A nanobody against an Acinetobacter spore coat protein U domain

Target, a spore coat protein U domain-containing protein from Acinetobacter: MKGLISLLIIAAAASSAMAHANFCSLGAISERDMRLSTYRKSQAASSFRINCDQSYSIRFTSMNLRSPQGESAVSNGAYKLSTRMWIQGANKSEWNAMLSPNSPGKDNKYVVGVQLLEAPTINTPAGIYRDVVFISLSF

Starting nanobody: QLQLVESGGGLVQAGGSMRLSCAASGSSEKTLWGWHRQAPGKQRELVAAIFKDDRTHDDSVKGRFTISRDNTKNTVYLQMNSLKVEDTAVYYCARHLSYESRGETYWGQGTQVTVSS

Modelled complex:
């Protein structure tokens, strides 16, 4: 019937500028693989911290992103199941855009959430349905 | 219009190395690129993805495969080291477009990689 596993992998925020600066660090990521259950409105979230001694911009995008409002999908080849994603900790929840941290300190917490918008059916091919979230810093 | 052309596949002995290339026209720094593979009888699976300078690799290939890009040549690479027989598959380059394209994925034609024991 279905063997649905949704994996959202938060890529480490390791821009080339961040690697050269060595004054920014990515703290612990609560879940690198956010897994969704196979029912509609199933949710998962992951949090992480970025500690920087200088101002930065942050961008969130995903492999299957369809809108700046966070519409996306988990995919298995050509088959997709719609999702919606959101961002907390930035000045707004806009995907594939340059954002600023919510708070002025050098230690900023972010949360990425995802919700499954459609349940698999008997006609949904079995397999792993996956999306990938990328988090990039710019200075 | 977008054209994706994979190259570099072929036959290789286990333990060997190979580099796949994917040339694209009209790409931008906001493009998310992926390498996927499809082994016989299996669904296509993500191997690695890159966005700007940030990259991720599937756990099955982490430490052995490296995705990279050369913006001056509009080319994405997959360096494959320590190849195993289970890495045998058709490898596809993919361009995962931004929301302006409603999240469409554009696939290359694929290049066969065969790892012999």
């Amino acid at each position: 019937m279905k063997g649905l596993i949704s994996l959202l992998i938060i890529a480490a925020a390791a821009s080339s500028a961040m690697a050269h600066a060595n004054f920014c660090s990515l703290g612990a990521i609560s879940e690198r693989d956010m897994r969704l259950s196979t029912y509609r409105k199933s949710q998962a979230a992951s949090s992480f911290r970025i500690n920087c001694d200088q101002s930065y911009s942050i961008r969130f995008t995903s492999m299957n992103l369809r809108s700046p409002q966070g519409e996306s999908a988990v995919s298995n080849g050509a088959y997709k199941l719609s999702t919606r994603m959101w961002i907390q900790g930035a000045n707004k929840s806009e995907w594939n855009a340059m954002l600023s941290p919510n708070s002025p300190g050098k230690d900023n917490k972010y949360v990425v959430g995802v919700q499954l918008l459609e349940a698999p059916t008997i006609n949904t091919p079995a397999g792993i349905y996956r999306d990938v979230v990328f988090i990039s810093l710019s200075f | 219009q977008l054209q994706l052309v994979e190259s570099g596949g072929g036959l290789v002995q286990a333990g060997g190395s190979m580099r796949l290339s994917c040339a694209a026209s009209g790409s931008s720094e906001k493009t998310l690129w992926g390498w996927h593979r499809q082994a016989p009888g299996k669904q296509r699976e993500l191997v690695a993805a890159i966005f700007k300078d940030d990259r991720t690799h599937d756990d099955s290939v982490k430490g052995r495969f490296t995705i990279s890009r050369d913006n001056t040549k509009n080319t994405v690479y997959l360096q494959m080291n320590s190849l195993k027989v289970e890495d045998t598959a058709v490898y596809y380059c993919a361009r995962h477009l931004s929301y302006e394209s409603r999240g469409e994925t554009y696939w290359g034609q694929g290049t066969q990689v065969t790892v012999s024991s």

The site lay mainly across strands of the target, where Val132 and Phe134 offered nonpolar surface among Arg59, Thr61, Arg130 and Ser136, and extended to a loop running from Met63 to Ser67. Numbering is sequential along each chain and follows no antibody scheme. All structures, and all effects on binding, were computed rather than measured.

The first mutant changed glycine 103 to alanine in CDR3, where the glycine backbone had hydrogen-bonded to target Lys80. Engineered into the starting design, the mutation greatly loosened predicted binding. No reliable pose emerged, perhaps because the loop needed glycine's small size or flexibility. The starting design remained the baseline, the best design so far.

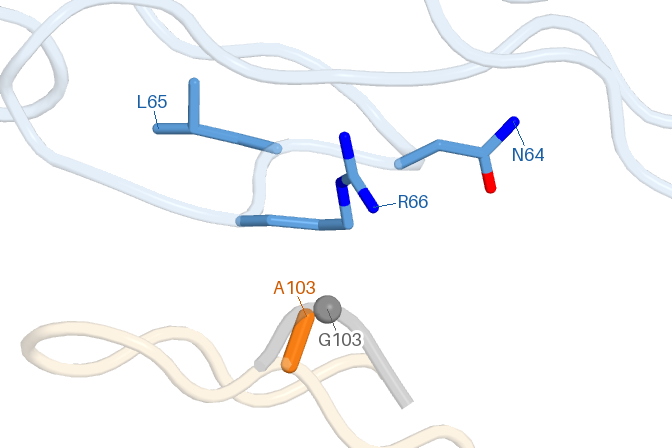
Glycine 103 to alanine is overlaid on the earlier pose near target Asn64, Leu65 and Arg66, with the old residue gray, the new orange and the target blue. These views use one predicted model apiece and draw its polar contacts as dashes; a bond that most other predictions lack is treated as absent in the text.

The next mutant combined leucine 32 to isoleucine in CDR1 with histidine 96 to arginine, leucine 97 to aspartate and tyrosine 99 to glycine in CDR3. Leu32 had touched target Met63 and Phe134, His96 Met63, and Tyr99 Arg66 through Pro68, while Leu97 had grazed Leu65. In this binder, the set reduced predicted binding and was dropped. Its pose was uncertain, and no single mutation could be blamed.

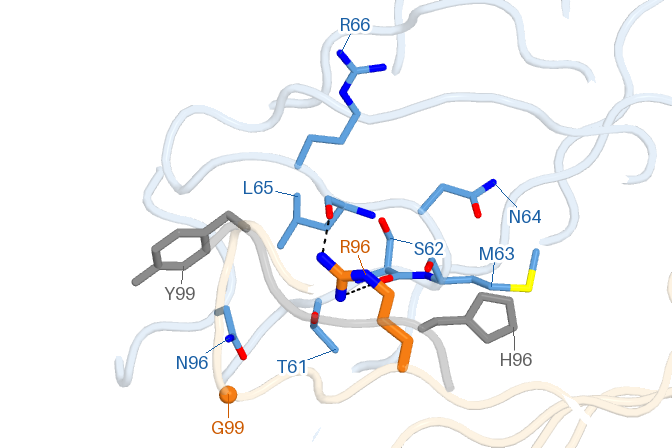
Histidine 96 to arginine and tyrosine 99 to glycine appear beside target Thr61 through Arg66.

Leucine 32 to isoleucine was then made alone, against target Met63 and Phe134. The mutant's modelled grip was tighter than before, and it became the baseline. Ile32 met target Thr61, Ser62 and Phe134, and binder Tyr99 gained a backbone hydrogen bond with target Leu65. Branching nearer the backbone probably fitted this surface better.

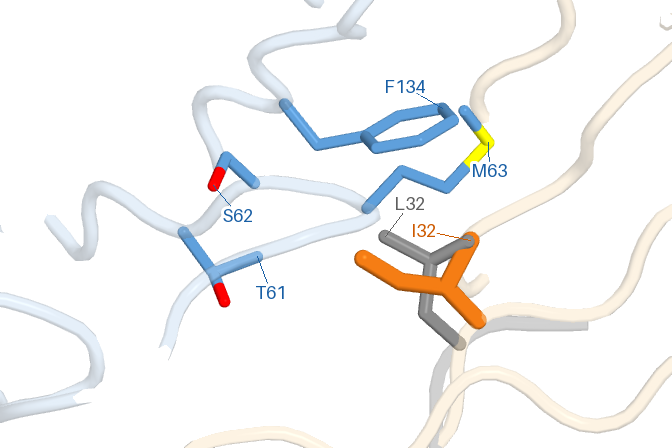
Leucine 32 to isoleucine is shown with target Thr61, Ser62, Met63 and Phe134.

Isoleucine 50 to tryptophan in CDR2 accompanied serine 98 to isoleucine, tyrosine 99 to phenylalanine and arginine 102 to tyrosine in CDR3. Ile50 and Arg102 had brushed target Phe134 and Arg66 respectively, Ser98 had touched Leu65, and Tyr99 had covered Leu65 through Pro68 and Asn96. In predicted binding, the mutant was severely impaired. It found no dependable pose, possibly because of the added bulk.

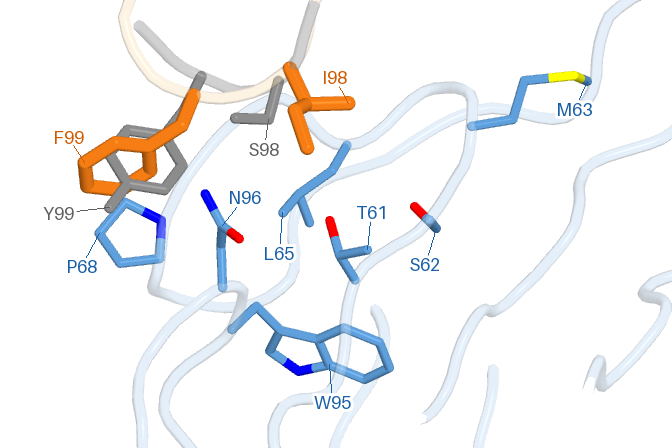
Tyrosine 99 to phenylalanine and serine 98 to isoleucine appear near target Leu65, Pro68 and Asn96.

Another mutant joined glutamate 29 to tryptophan in CDR1, aspartate 54 to phenylalanine and arginine 55 to aspartate in CDR2, and tyrosine 99 to isoleucine. Glu29 had lacked a steady partner, Asp54 had touched target Ala12 and Phe134, Arg55 had grazed Ile10 and Phe134, and Tyr99 had lain along the target loop. Under these mutations, computed binding was far worse. No trustworthy pose was available to explain why.

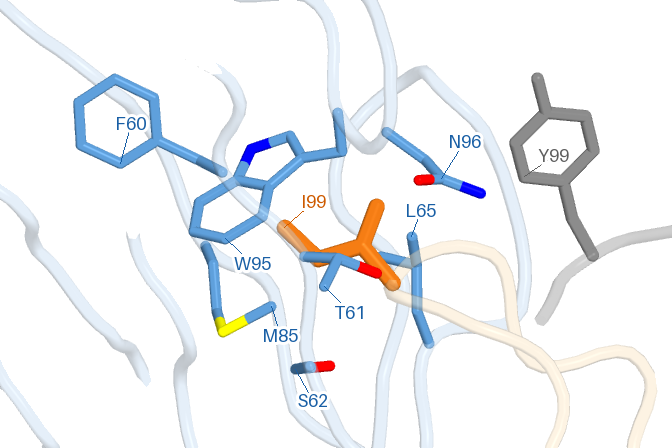
Tyrosine 99 to isoleucine is overlaid on the earlier pose near target Leu65, Trp95 and Asn96.

Phenylalanine 51 to threonine replaced a CDR2 ring that had rested on target Arg59, Thr61 and Phe134. The mutation was expected to weaken the complex greatly. The binder could not be placed with confidence, and threonine was probably too small to span those residues.

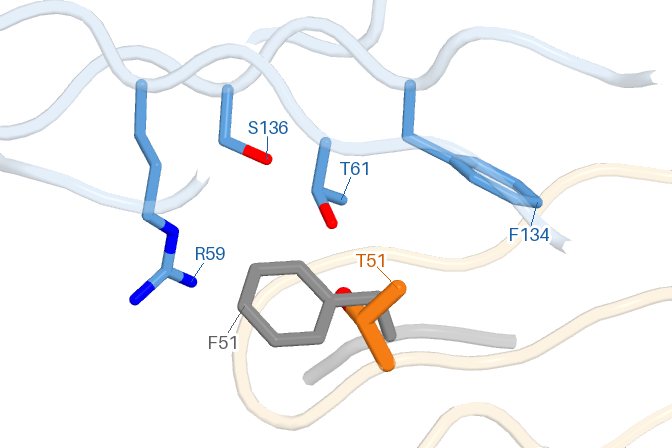
Phenylalanine 51 to threonine is shown with target Arg59, Thr61 and Phe134.

Lysine 52 to tyrosine removed a positive CDR2 charge near target Arg59. Engineered into the baseline, it roughly preserved predicted binding and was not kept. Tyr52 found no steady partner, binder Asp54 gained a hydrogen bond to target Ser15, and Tyr99 lost its bond to target Leu65. These changes may have offset one another.

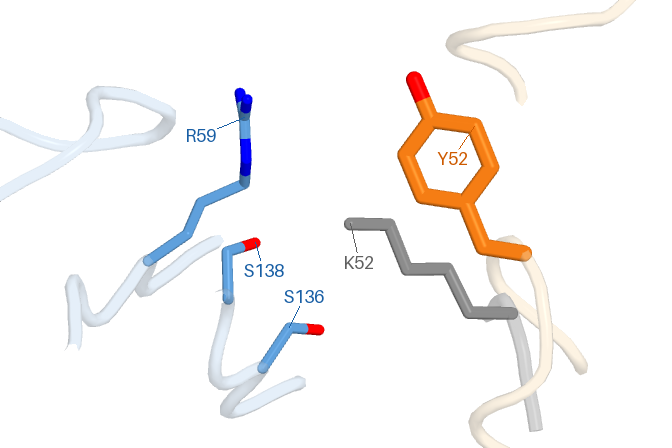
Lysine 52 to tyrosine is shown with target Arg59, Ser136 and Ser138.

Lysine 30 to alanine removed a CDR1 charge that also lay near target Arg59. In this binder, it did not appreciably alter computed binding and was set aside. Ala30 made no lasting contact, and the Tyr99 backbone bond was again lost. Relieving this repulsion was apparently insufficient by itself.

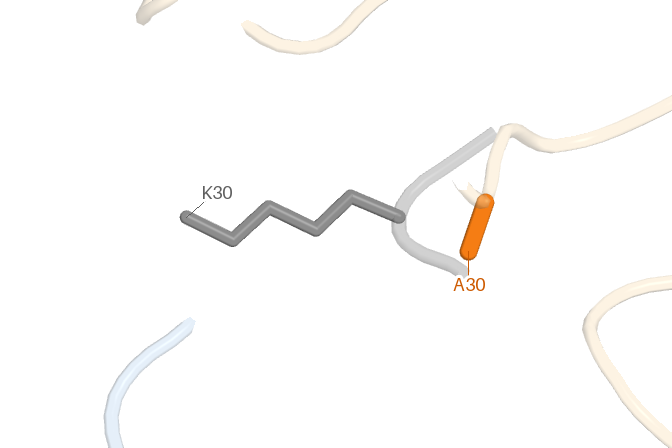
Lysine 30 to alanine is shown with the old binder overlaid on the new pose and no target residue close enough to draw.

Aspartate 58 to glutamine changed the CDR2 residue that had formed a salt bridge with target Arg130. The mutant's predicted grip was far looser than before. No convincing pose remained, suggesting that a neutral amide could not replace the charge pairing.

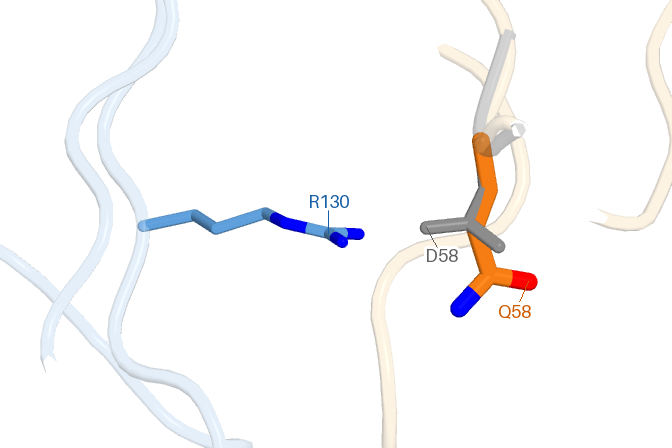
Aspartate 58 to glutamine is overlaid on the earlier pose beside target Arg130.

Tyrosine 99 to methionine replaced the ring lying against target Leu65 through Pro68 and Asn96. In modelled binding, the mutant was impaired. Met99 kept the backbone bond to Leu65 and most of the packing but lost Arg66, which the broader ring probably reached more easily.

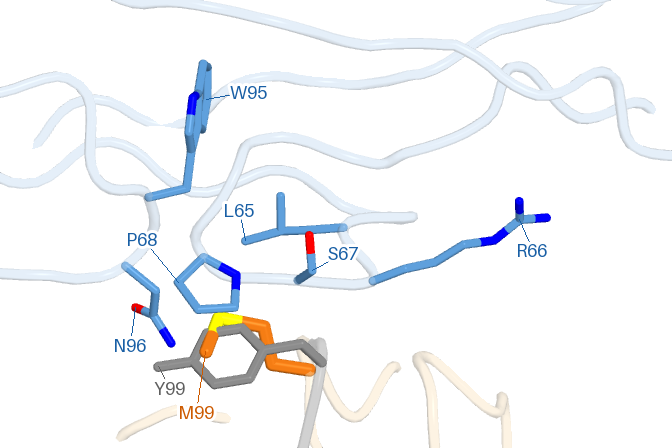
Tyrosine 99 to methionine appears beside target Leu65 through Pro68 and Asn96.

Threonine 56 to tyrosine enlarged a CDR2 residue that had touched target Ile10 and Val132. Under this mutation, predicted binding was better, and Tyr56 joined Ile32 in the baseline. Tyr56 packed against Val132 alone, and the Tyr99 backbone bond disappeared. The ring may have covered the valine more fully, but the contacts did not clearly explain the gain.

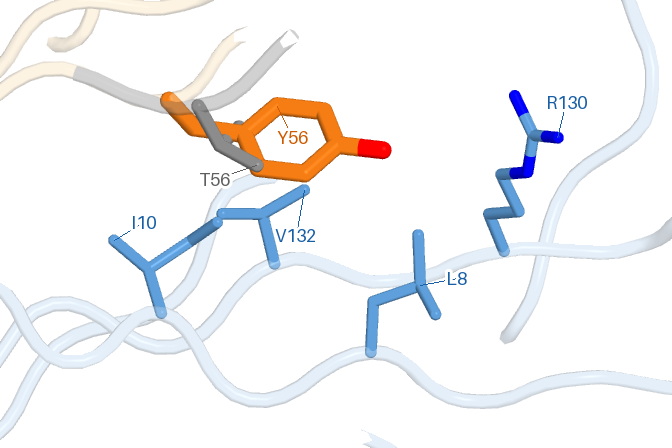
Threonine 56 to tyrosine is shown with target Ile10, Arg130 and Val132.

Glycine 103 to methionine added a side chain where CDR3 had only skimmed target Leu65 and Lys80. The mutation was expected to weaken the complex. The binder adopted a different pose, with Met103 against target Ala11, Cys24, Leu26, Ile50 and Leu137. As with alanine, the original arrangement seemed to accommodate a side chain poorly.

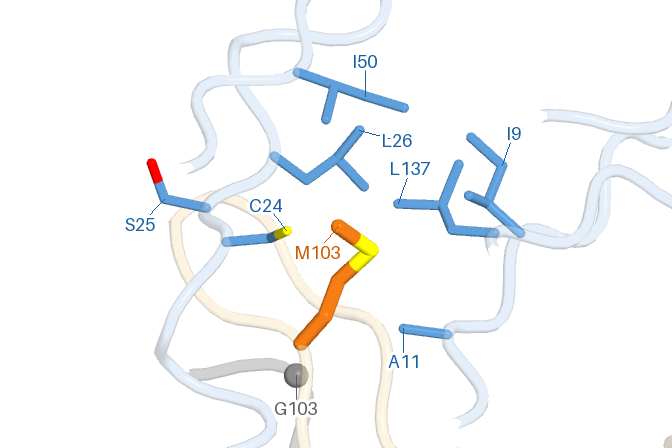
Glycine 103 to methionine appears near target Ala11, Cys24, Leu26 and Leu137, with the old binder overlaid on the new pose.

Tyrosine 99 to leucine exchanged the ring on target Leu65 through Pro68 for a branched chain. Engineered into the baseline, it sharply loosened predicted binding. Like methionine, leucine lost Arg66, which probably mattered, although with contacts gained elsewhere the size of the decline was unexplained.

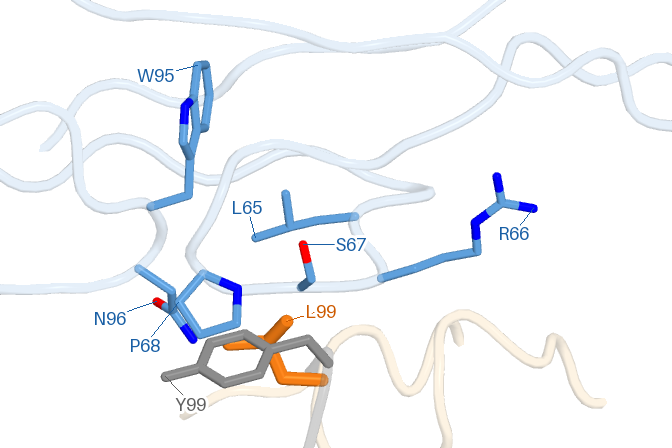
Tyrosine 99 to leucine appears beside target Leu65 through Pro68.

Aspartate 54 to valine altered a CDR2 residue that had touched target Phe134 and hydrogen-bonded to Ser136. In this binder, it boosted computed binding and was carried forward. Val54 packed against target Ala13, Phe134 and Ser136, while binder Asp53 bonded to target Ser15 and Tyr56 reached Phe134. This largely nonpolar patch probably suited valine better than a carboxylate, which is costly to strip of water.

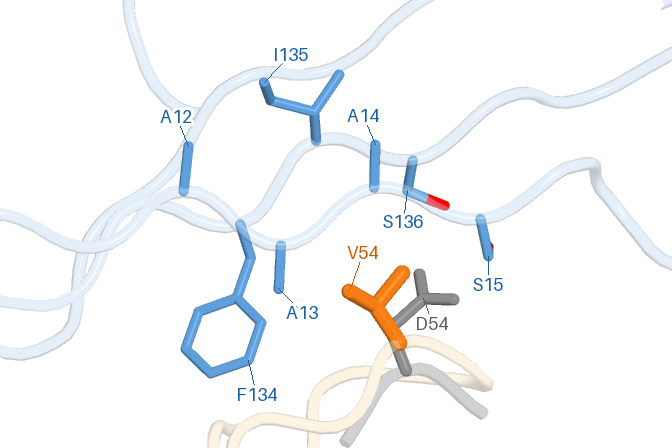
Aspartate 54 to valine is shown with target Ala13, Phe134 and Ser136.

Lysine 52 to glycine and valine 54 to aspartate came with histidine 96 to arginine and tyrosine 99 to leucine. The old residues had faced, respectively, target Arg59, the Phe134 patch, Met63, and Leu65 through Pro68. The mutant's modelled grip was looser than before. Arg96 hydrogen-bonded to the backbone of target Ser62, Met63 and Leu65, but Gly52 and Leu99 lacked steady contacts and Asp54 retained only Phe134. Asp54 and Leu99, each less favorable in single comparisons, may have outweighed any gain.

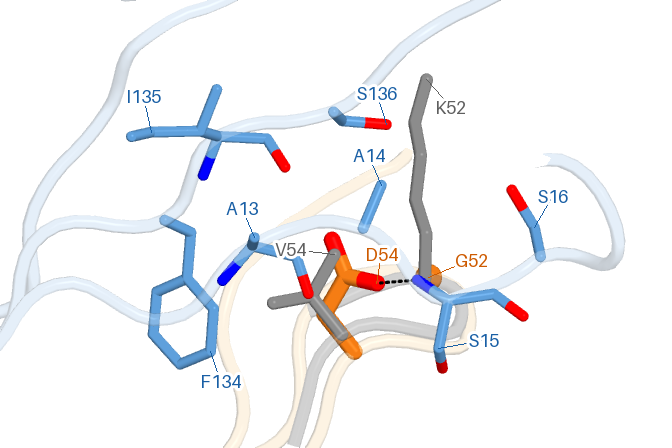
Valine 54 to aspartate and lysine 52 to glycine appear near target Ala13, Ser15, Phe134 and Ser136.

Lysine 30 to asparagine and lysine 52 to aspartate came with histidine 96 to arginine and tyrosine 99 to glycine. Both lysines had lain near target Arg59, His96 on Met63, and Tyr99 along the target loop. In predicted binding, the mutant was improved, and it became the baseline. Asn30 hydrogen-bonded to target Asn96, Asp52 to Ser136, and Arg96 to the backbone of Met63 and Leu65. Gly99 scarcely met the target, but binder Ser98 now bonded to target Thr61 and Asn96, and Ser101 paired backbones with target Arg66. Reduced repulsion and new hydrogen bonds plausibly compensated for the ring, though no mutation could be credited alone.

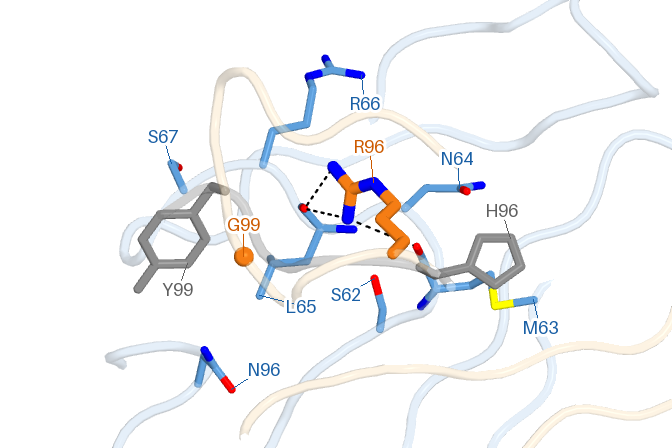
Tyrosine 99 to glycine and histidine 96 to arginine appear beside target Ser62 through Ser67 and Asn96.

Aspartate 52 to histidine, valine 54 to leucine and tyrosine 56 to methionine were combined with glutamate 100 to tyrosine in CDR3. Asp52 had bonded to target Ser136, Val54 had covered the Phe134 patch, Tyr56 had touched Val132, and Glu100 had grazed Leu65 and Arg66. Under these mutations, computed binding was much worse. Leu54, Met56 and Tyr100 all found packing partners, but His52 had none, and binder Asn30 and Ser98 lost bonds to target Asn96. The new packing apparently could not repay the lost polar contacts.

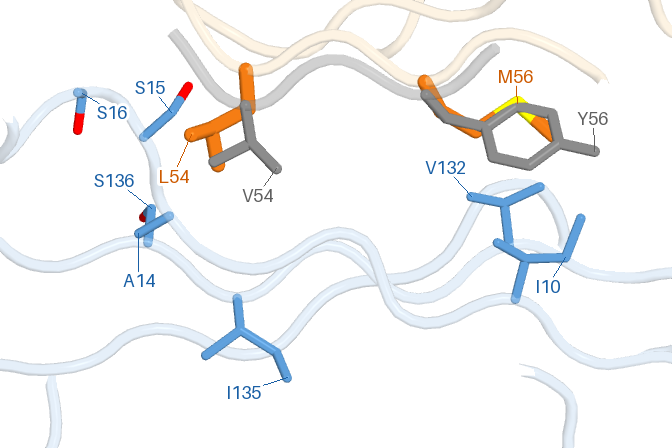
Valine 54 to leucine and tyrosine 56 to methionine appear near target Ile10, Ala14, Val132 and Ser136.

Phenylalanine 51 to glutamate put an acid in place of the ring on target Arg59, Thr61 and Phe134. The mutation was expected to weaken the complex severely. As with threonine, no reliable pose emerged, suggesting that attraction to Arg59 was no substitute for aromatic packing.

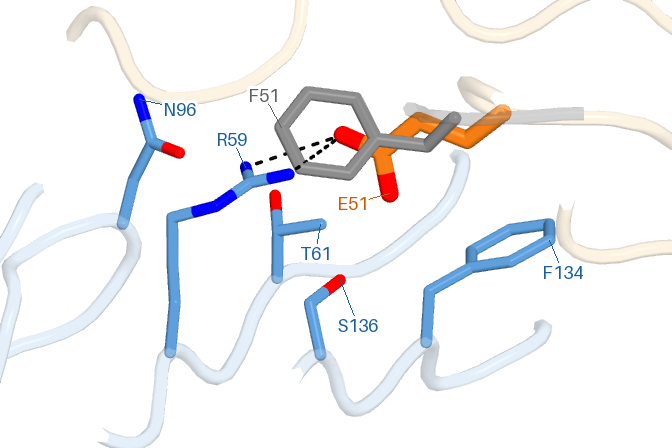
Phenylalanine 51 to glutamate is shown with target Arg59, Thr61 and Phe134.

The best design carried Asn30, Ile32, Asp52, Val54, Tyr56, Arg96 and Gly99. Its predicted binding was far better than that of the starting nanobody, and its interface was modelled with confidence.

Final nanobody: QLQLVESGGGLVQAGGSMRLSCAASGSSENTIWGWHRQAPGKQRELVAAIFDDVRYHDDSVKGRFTISRDNTKNTVYLQMNSLKVEDTAVYYCARRLSGESRGETYWGQGTQVTVSS

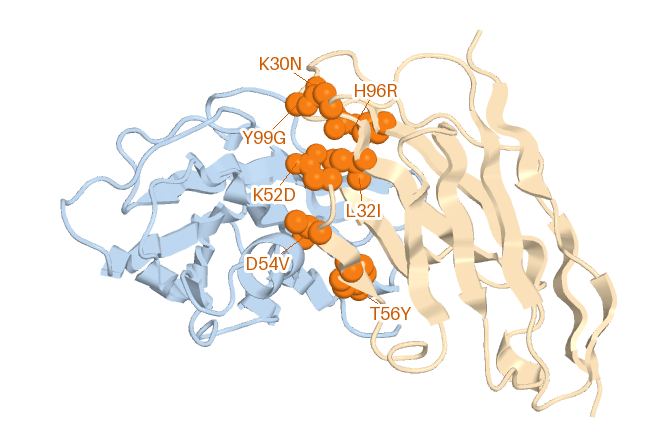
The final complex is shown with the target pale blue, the binder pale orange and side chains that differ from the start as orange spheres.

The predictions favored a nonpolar cluster around target Phe134, built from binder Ile32, Ala49, an aromatic Phe51 and a compact Val54, with Tyr56 on target Val132 and an acid at binder position 58 to pair with target Arg130. Around that core they favored hydrogen bonds, gained as a group, from binder Asn30, Asp52 and Ser98, and from Arg96 and Ser101 to the backbone of the target loop. They disfavored a small polar or acidic residue at binder position 51, a neutral amide at 58, aspartate at 54, and alanine or methionine in place of Gly103. At position 99, aliphatic replacements for tyrosine fared poorly, and glycine was favored only in a combination where neighboring residues took over the hold on the target loop.